Client: The target is a thermonuclease family protein from Alphaproteobacteria.

Target sequence: MRYLISVFSIWLAVPAIAQSLHVRDADTIVVDGTPVRLNGVDAPELGTQSGQNAKRWMVNYLRGKSITCELNGDRTHDRWVGVCFADGQDIGAAVIAAGHALDCARFSGGRYARLETPAARSRLRRARYC

Starting nanobody, numbered sequentially: AVQLQASGGGFVQPGGSLRLSCAASGFTFRDANMGWFRQAPGKEREFVSAIMRLGTLTLYADSVKGRFTISRDNSKNTVYLQMNSLRAEDTATYYCAAQEGGWHGIGDPEYYEYWGQGTQVTVSS

The two are predicted to dock like this:
């Protein structure tokens, strides 16, 4: 009588280091504890209804997506400046195409200008430094 | 012991491409920010590129933006530098380096604790 010895491989599940993401507002996200200002995106301030709407849109848009950022070396206050991607899609492009922000051509070189909606252009005020 | 083993250098014509690799051991690679630096003969070591511990943030020196791509594979404890559109000015010894802790002092060699031996890149017609 031969005994079959089954070798049970015990897989110790190493918890995956989950990406942390927090939306400060529609032009600033915190990626793994690092605040990033979206370059060339002029979003309304949180103290306005448009700013609250834009933040809510961003929270919903980024939910469940993998976020990466290419930083440009500039800093502003506690933030790095960069271009960020959600599942490979430019977040700045998305928020502007959704009508929640305007292109800031001084910093973007016009990168998002063609994505601005007519409704956003009439409803939102572009910052003076753009 | 910590080791950073850089490889993939060589001789290439202008406009060509090379891919550098840096295999790491002896520390918790997934918790380290990784950087590439380079040094030409008679020049100071200069920053090329860096990538955050999770691969989520990248930074490039202005001189290499659009031509070089940094990446990492935490399952292989390896950081890479894809170098395209190479120019004579890119000729240097390329060093990988590791920084444990926060994303801080990224372009400054003094903030990196561990260094590889380097790999030579020569761009000449």
């Amino acid at each position: 009588m031969r005994y079959l010895i089954s070798v049970f491989s015990i897989w110790l599940a190493v918890p995956a280091i989950a990406q942390s993401l927090h939306v400060r507002d529609a032009d600033t996200i915190v990626v793994d504890g690092t605040p990033v200002r979206l370059n060339g995106v002029d979003a309304p301030e949180l103290g306005t209804q448009s700013g609250q709407n834009a933040k809510r849109w961003m929270v919903n848009y980024l939910r469940g997506k993998s976020i990466t950022c290419e930083l440009n070396g500039d800093r502003t206050h506690d933030r790095w400046v960069g271009v960020c991607f959600a599942d490979g899609q430019d977040i700045g492009a998305a928020v502007i195409a959704a009508g929640h922000a305007l292109d800031c051509a001084r910093f973007s070189g016009g990168r998002y200008a063609r994505l601005e909606t007519p409704a956003a252009r009439s409803r939102l005020r572009r910052a003076r430094y753009c | 012991a910590v080791q950073l083993q850089a490889s993939g250098g060589g001789f290439v014509q202008p406009g060509g491409s090379l891919r550098l690799s840096c295999a790491a051991s002896g520390f918790t690679f997934r918790d380290a920010n990784m950087g590439w630096f380079r040094q030409a003969p008679g020049k100071e070591r200069e920053f090329v590129s860096a990538i955050m511990r999770l691969g989520t943030l990248t930074l490039y020196a202005d001189s290499v933006k659009g031509r070089f791509t940094i990446s990492r594979d935490n399952s292989k404890n390896t950081v890479y530098l894809q170098m395209n559109s190479l120019r004579a000015e890119d000729t240097a010894t390329y060093y990988c380096a590791a920084q444990e802790g926060g994303w801080h002092g990224i372009g400054d060699p003094e903030y990196y604790e561990y260094w590889g031996q380097g790999t030579q890149v020569t761009v000449s017609s």

Consultant: All the structures and binding outcomes here are predicted rather than measured.

Client: Following R53K and L57F in the binder's CDR2, how does the candidate compare with the start?

Consultant: R53 only grazes target I17 and D32, while L57 rests against target V31, T34, C69 and L71. Predicted binding is worse, so the start remains the parent. No reliable pose emerges. An aromatic ring may fit poorly where leucine sits, but either mutation could be responsible.

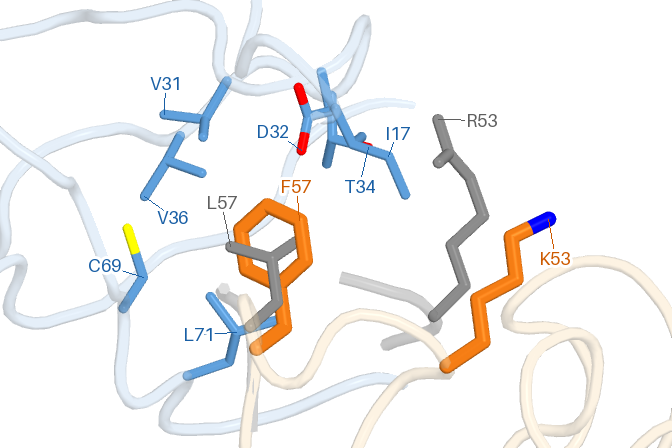
R53K and L57F near target I17, V31, D32, T34 and L71, with old side chains gray, new ones orange and target residues blue. Throughout, dashed lines are the polar contacts of just the one model drawn; the text follows the consensus of the predictions, so the two can differ.

Client: I'm tempted to drop M52R with W103I. Would I miss a better binder?

Consultant: M52 in CDR2 touches target D32, and W103 in CDR3 lies against target L71 and W80. No, drop it; predicted binding declines. The candidate has no dependable placement, so the appealing idea of pairing R52 with target D32 finds no support, and the two effects can't be separated.

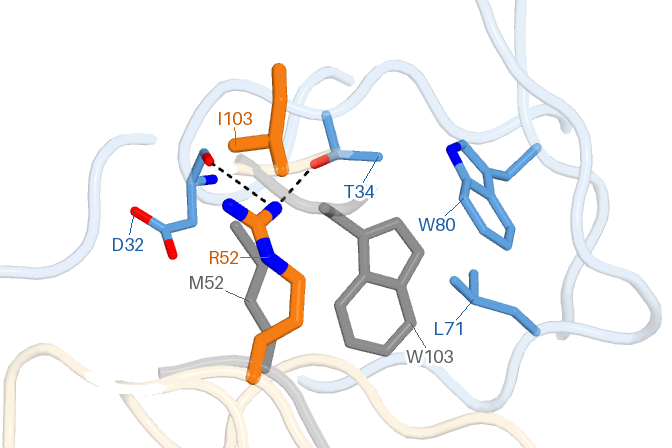
M52R and W103I with target D32, T34, L71 and W80.

Client: Does W103L alone leave binding intact?

Consultant: It replaces the large ring that meets target L71 and W80. Yes, modelled binding is essentially untouched, and the parent stays. L103 touches target T34 instead. Binder L59 gains target N72, while binder L57 loses target L71 and binder K65 loses its hydrogen bond to the N72 backbone. The new contacts may offset the losses.

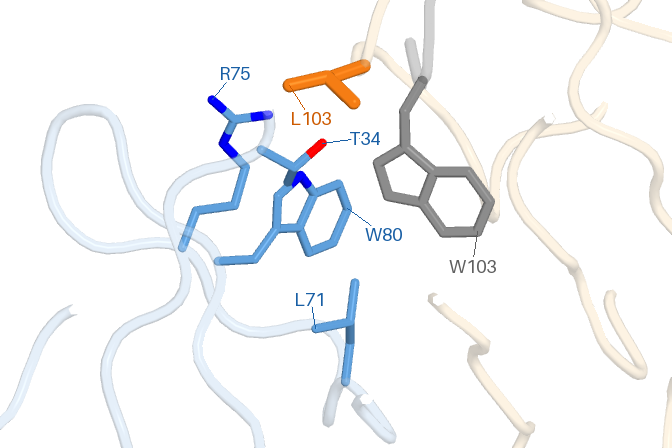
W103L with target T34, L71, R75 and W80.

Client: How does R53S compare with the parent?

Consultant: The arginine only brushes target I17 and D32. The candidate is predicted to bind worse and is set aside. It has no trustworthy pose, and such faint contacts don't explain the decline. Perhaps the positive charge matters near the acidic D32.

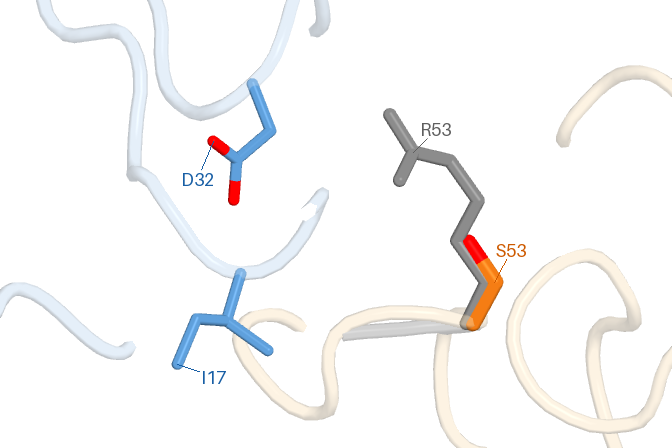
R53S with target I17 and D32.

Client: Would dropping R30S with T56M mean missing a better binder?

Consultant: R30 in CDR1 touches target I17. T56 in CDR2 hydrogen-bonds to target D32 and, backbone to backbone, to target C69. Yes, keep it; predicted binding is better, and this becomes the parent. S30 makes no lasting contact. M56 keeps the backbone bond and lies against target Q19, V31 and D32, while binder R53 gains a salt bridge to D32. Methionine may add packing and free that acid for arginine, though neither mutation is tested alone.

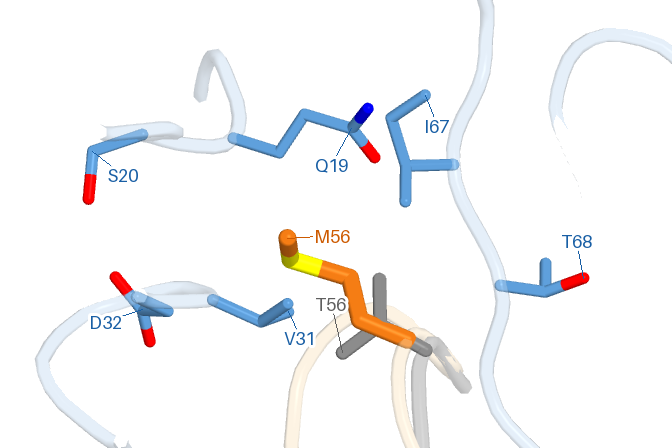
T56M with target Q19, V31, D32 and I67.

Client: Does binding survive M52L with L59N?

Consultant: M52 now skims target V31, D32 and T34, and L59 in CDR2 sits against target L71 and W80. No, predicted binding is far worse, so the parent stays. There is no reliable pose. Putting a polar amide against that hydrophobic pair is a plausible cost, but M52L may contribute.

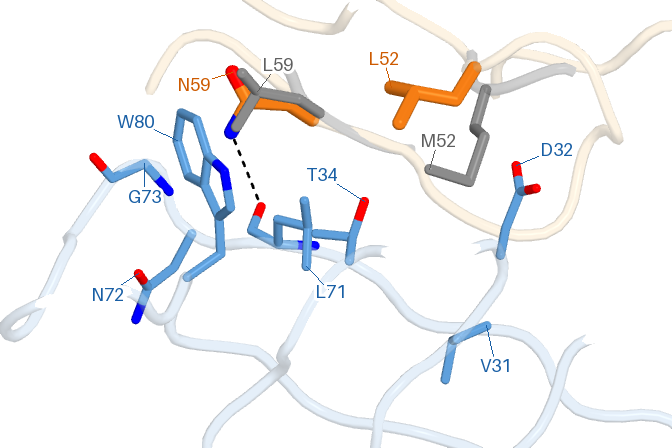
M52L and L59N with target V31, D32, T34, L71 and W80.

Client: Following S30R and R53Y, how does the binder compare?

Consultant: S30 has no stable partner, and R53 forms the salt bridge to target D32. The candidate is expected to bind far worse than the parent, and neither mutation is kept. Its placement is uncertain. Tyrosine cannot replace arginine's charge, which makes R53Y the likelier cause, although the return to R30 isn't isolated.

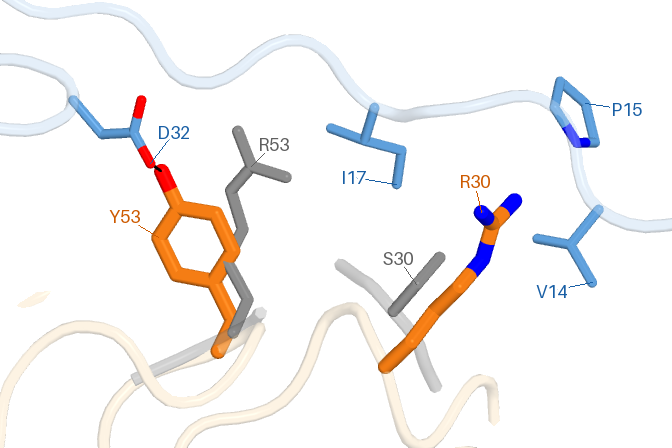
S30R and R53Y with target V14, P15, I17 and D32.

Client: If I leave out G55I, am I missing a better binder?

Consultant: G55 in CDR2 makes only glancing contact with target T68. No, leave it out; computed binding falls sharply. No convincing pose results. The loop may need a backbone shape that glycine allows, or may lack room for a branched side chain.

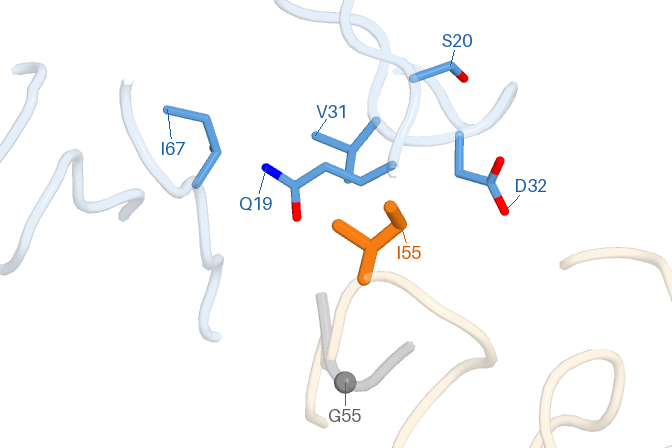
G55I laid onto the parent's pose, with target Q19, S20, V31, D32 and I67.

Client: Does T58Y leave binding intact?

Consultant: T58 in CDR2 forms backbone hydrogen bonds with C69 and L71 on a target strand. Yes, and it improves predicted binding, making this the parent. Y58 retains those bonds and adds packing against target C69 and E70. Binder L54 loses target I17 and binder L59 loses target W80, but laying a broad ring along the strand seems to outweigh that.

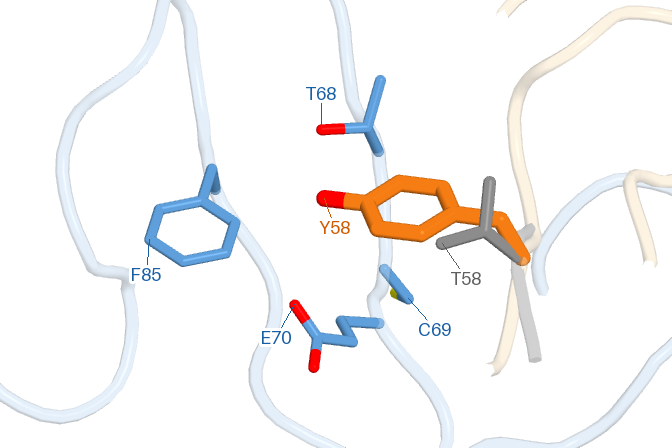
T58Y with target T68, C69, E70 and F85.

Client: With R53T, how does binding compare with this parent?

Consultant: R53 still pairs with target D32. Predicted binding is worse, so arginine stays. T53 scarcely reaches D32; binder L54 now touches that acid, and binder W103 loses target L71. A short, neutral side chain cannot make the salt bridge, which probably accounts for the decline.

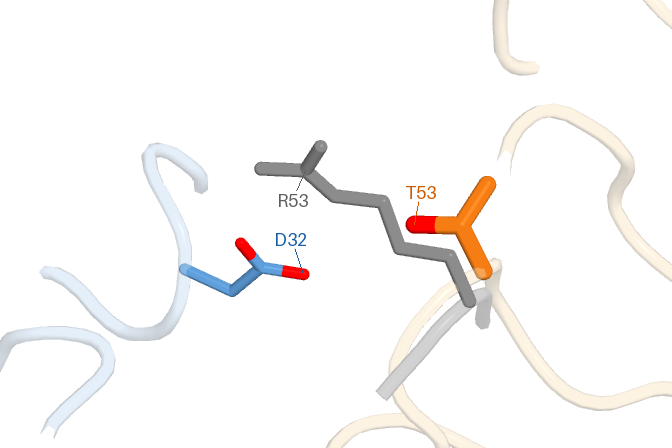
R53T with target D32.

Client: Suppose I drop M56T with L57T. Do I lose a better binder?

Consultant: In this parent, M56 touches target V31 and I67 and bonds to the C69 backbone; L57 contacts target V31, T34, C69 and L71. No, drop it; modelled binding declines. T56 keeps the backbone bond and hydrogen-bonds to target D32 again, while binder R53 loses its salt bridge. T57 retains only T34 and L71. Binder W103 trades target W80 for T34, and binder L54 meets D32. The smaller, polar side chains probably cover the hydrophobic patch around target V31 less well, though their shares are unknown.

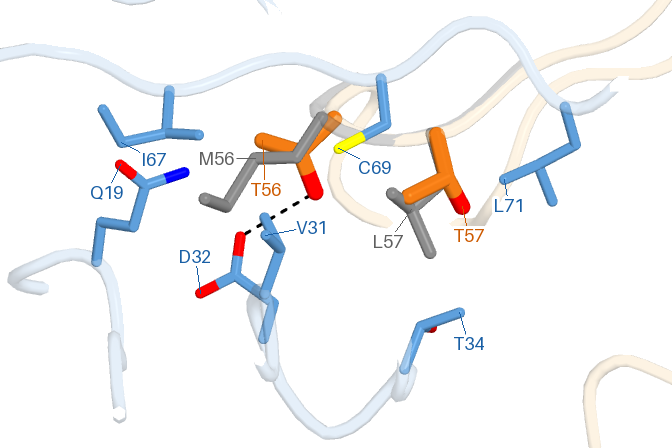
M56T and L57T with target V31, D32, T34, I67, C69 and L71.

Client: Is binding preserved with M56V alone?

Consultant: This replaces the methionine reaching target V31 and I67. No, it impairs predicted binding, and M56 stays. V56 keeps the backbone bond to target C69 but touches target T68 instead. Binder R53 loses its salt bridge, binder L57 loses target L71, and binder L54 meets target D32. Hydrophobicity alone seems insufficient: valine, like threonine, is short and branches close to the backbone.

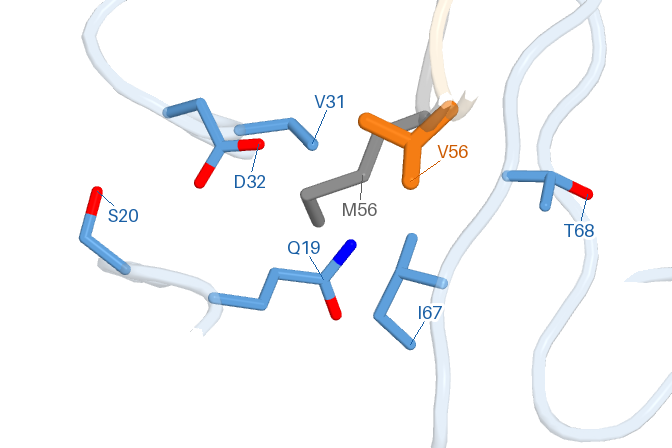
M56V with target V31, D32, I67 and T68.

Client: Following M52S, how does the candidate compare?

Consultant: M52 only grazes target T34 in this parent. The candidate is predicted to bind far better and becomes the parent. S52 has no persistent target contact, and the only gain is binder L59 touching target N72. Those contacts don't explain so large a change. Removing bulk may let CDR2 settle more comfortably against the target.

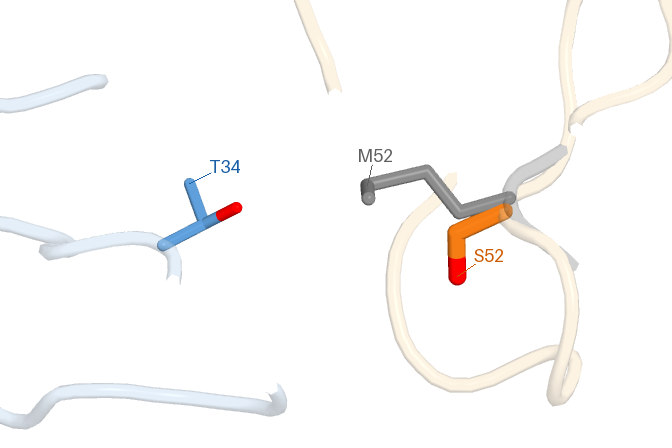
M52S with target T34.

Client: I'm tempted to drop W103V. Would that mean missing a better binder?

Consultant: W103 rests against target L71 and W80. No, drop it; predicted binding declines. V103 keeps W80 but exchanges L71 for target T34. Valine may be too short or too constrained to cover this surface as well as tryptophan or leucine does.

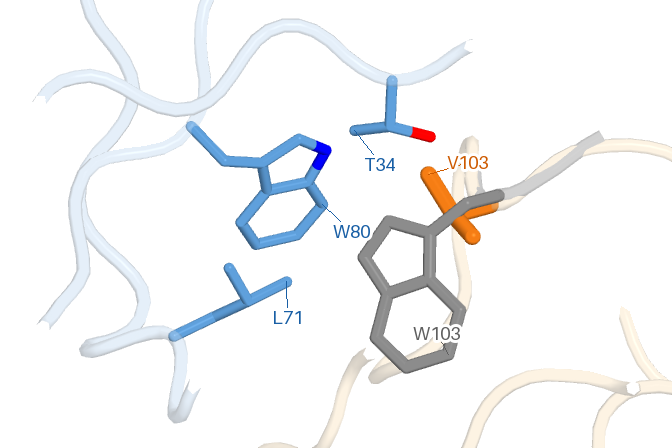
W103V with target T34, L71 and W80.

Client: Does W103M leave binding intact?

Consultant: The same contacts with target L71 and W80 are at stake. Yes, computed binding is about the same, and the parent keeps W103. M103 touches target T34 and W80, while binder M56 loses a contact with target Q19 and binder L59 loses target N72. Valine has the same partners at 103, so those alone don't explain the difference; methionine's length and flexibility may give a better fit.

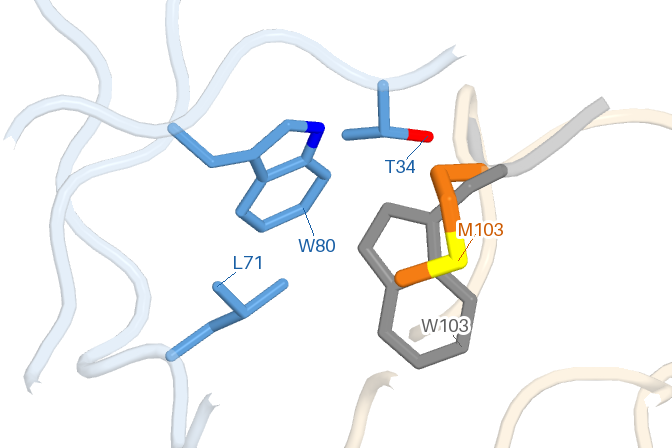
W103M with target T34, L71 and W80.

Client: How does Y58K compare with the parent?

Consultant: Y58 lies against target C69 and E70 and makes backbone bonds with target C69 and L71. Predicted binding is worse, so tyrosine stays. K58 keeps the backbone bonds but touches target T68, forming no salt bridge with E70. Binder L59, Y60 and I106 lose target N72, E70 and W80, respectively. This site appears to suit a ring better than a flexible positive charge.

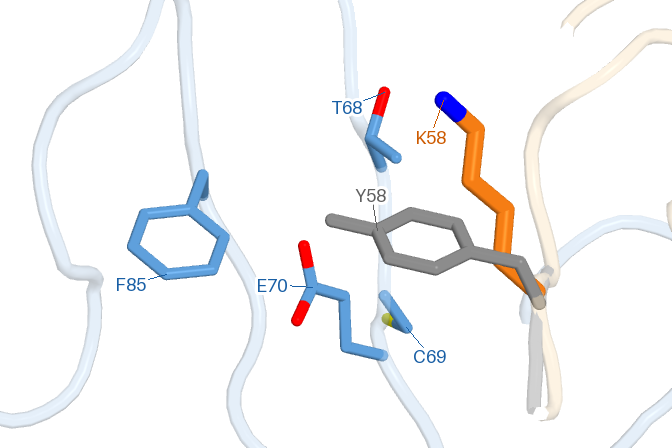
Y58K with target T68, C69, E70 and F85.

Client: Which candidate ranks best overall?

Consultant: The one carrying R30S, M52S, T56M and T58Y. It is predicted to bind far better than the start, with a confidently modelled interface.

Final sequence: AVQLQASGGGFVQPGGSLRLSCAASGFTFSDANMGWFRQAPGKEREFVSAISRLGMLYLYADSVKGRFTISRDNSKNTVYLQMNSLRAEDTATYYCAAQEGGWHGIGDPEYYEYWGQGTQVTVSS

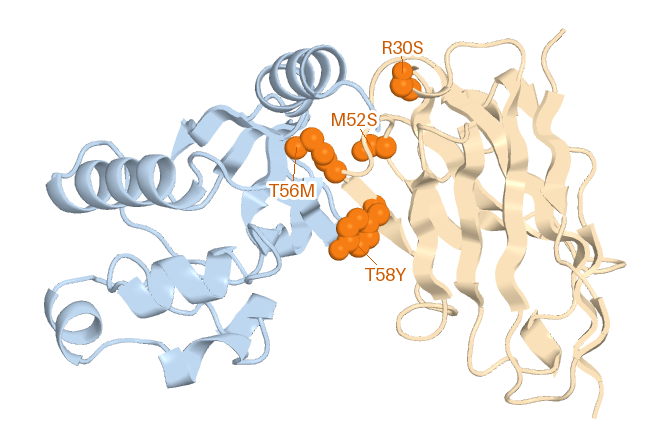
The whole final complex, with the target pale blue, the binder pale orange and side chains that differ from the start as orange spheres.

Client: What does this target want from a binder?

Consultant: The predictions favor a CDR2 that pairs with the target strand at C69 and L71 through the backbones of binder positions 56 and 58. Those bonds persist in lower-ranked candidates too, so the side chains matter. The preferred ones are a long, hydrophobic M56 reaching target Q19, V31 and I67, an aromatic Y58 over target C69 and E70, and R53 paired with target D32. Small residues are favored at binder 52 and 55, serine and glycine respectively, despite making little or no contact.

Around these, binder L57 covers target V31, T34, C69 and L71, binder L59 meets target L71, N72 and W80, and framework Y60 touches target E70. The case for keeping both leucines rests on paired mutations. From CDR3, W103 and I106 also contact target W80, and leucine or methionine serves about as well at 103.

The predictions argue against replacing R53, adding bulk at 55, putting valine at 56 or 103, or putting lysine at 58. Less certainly, they also disfavor polar residues at 57 and 59.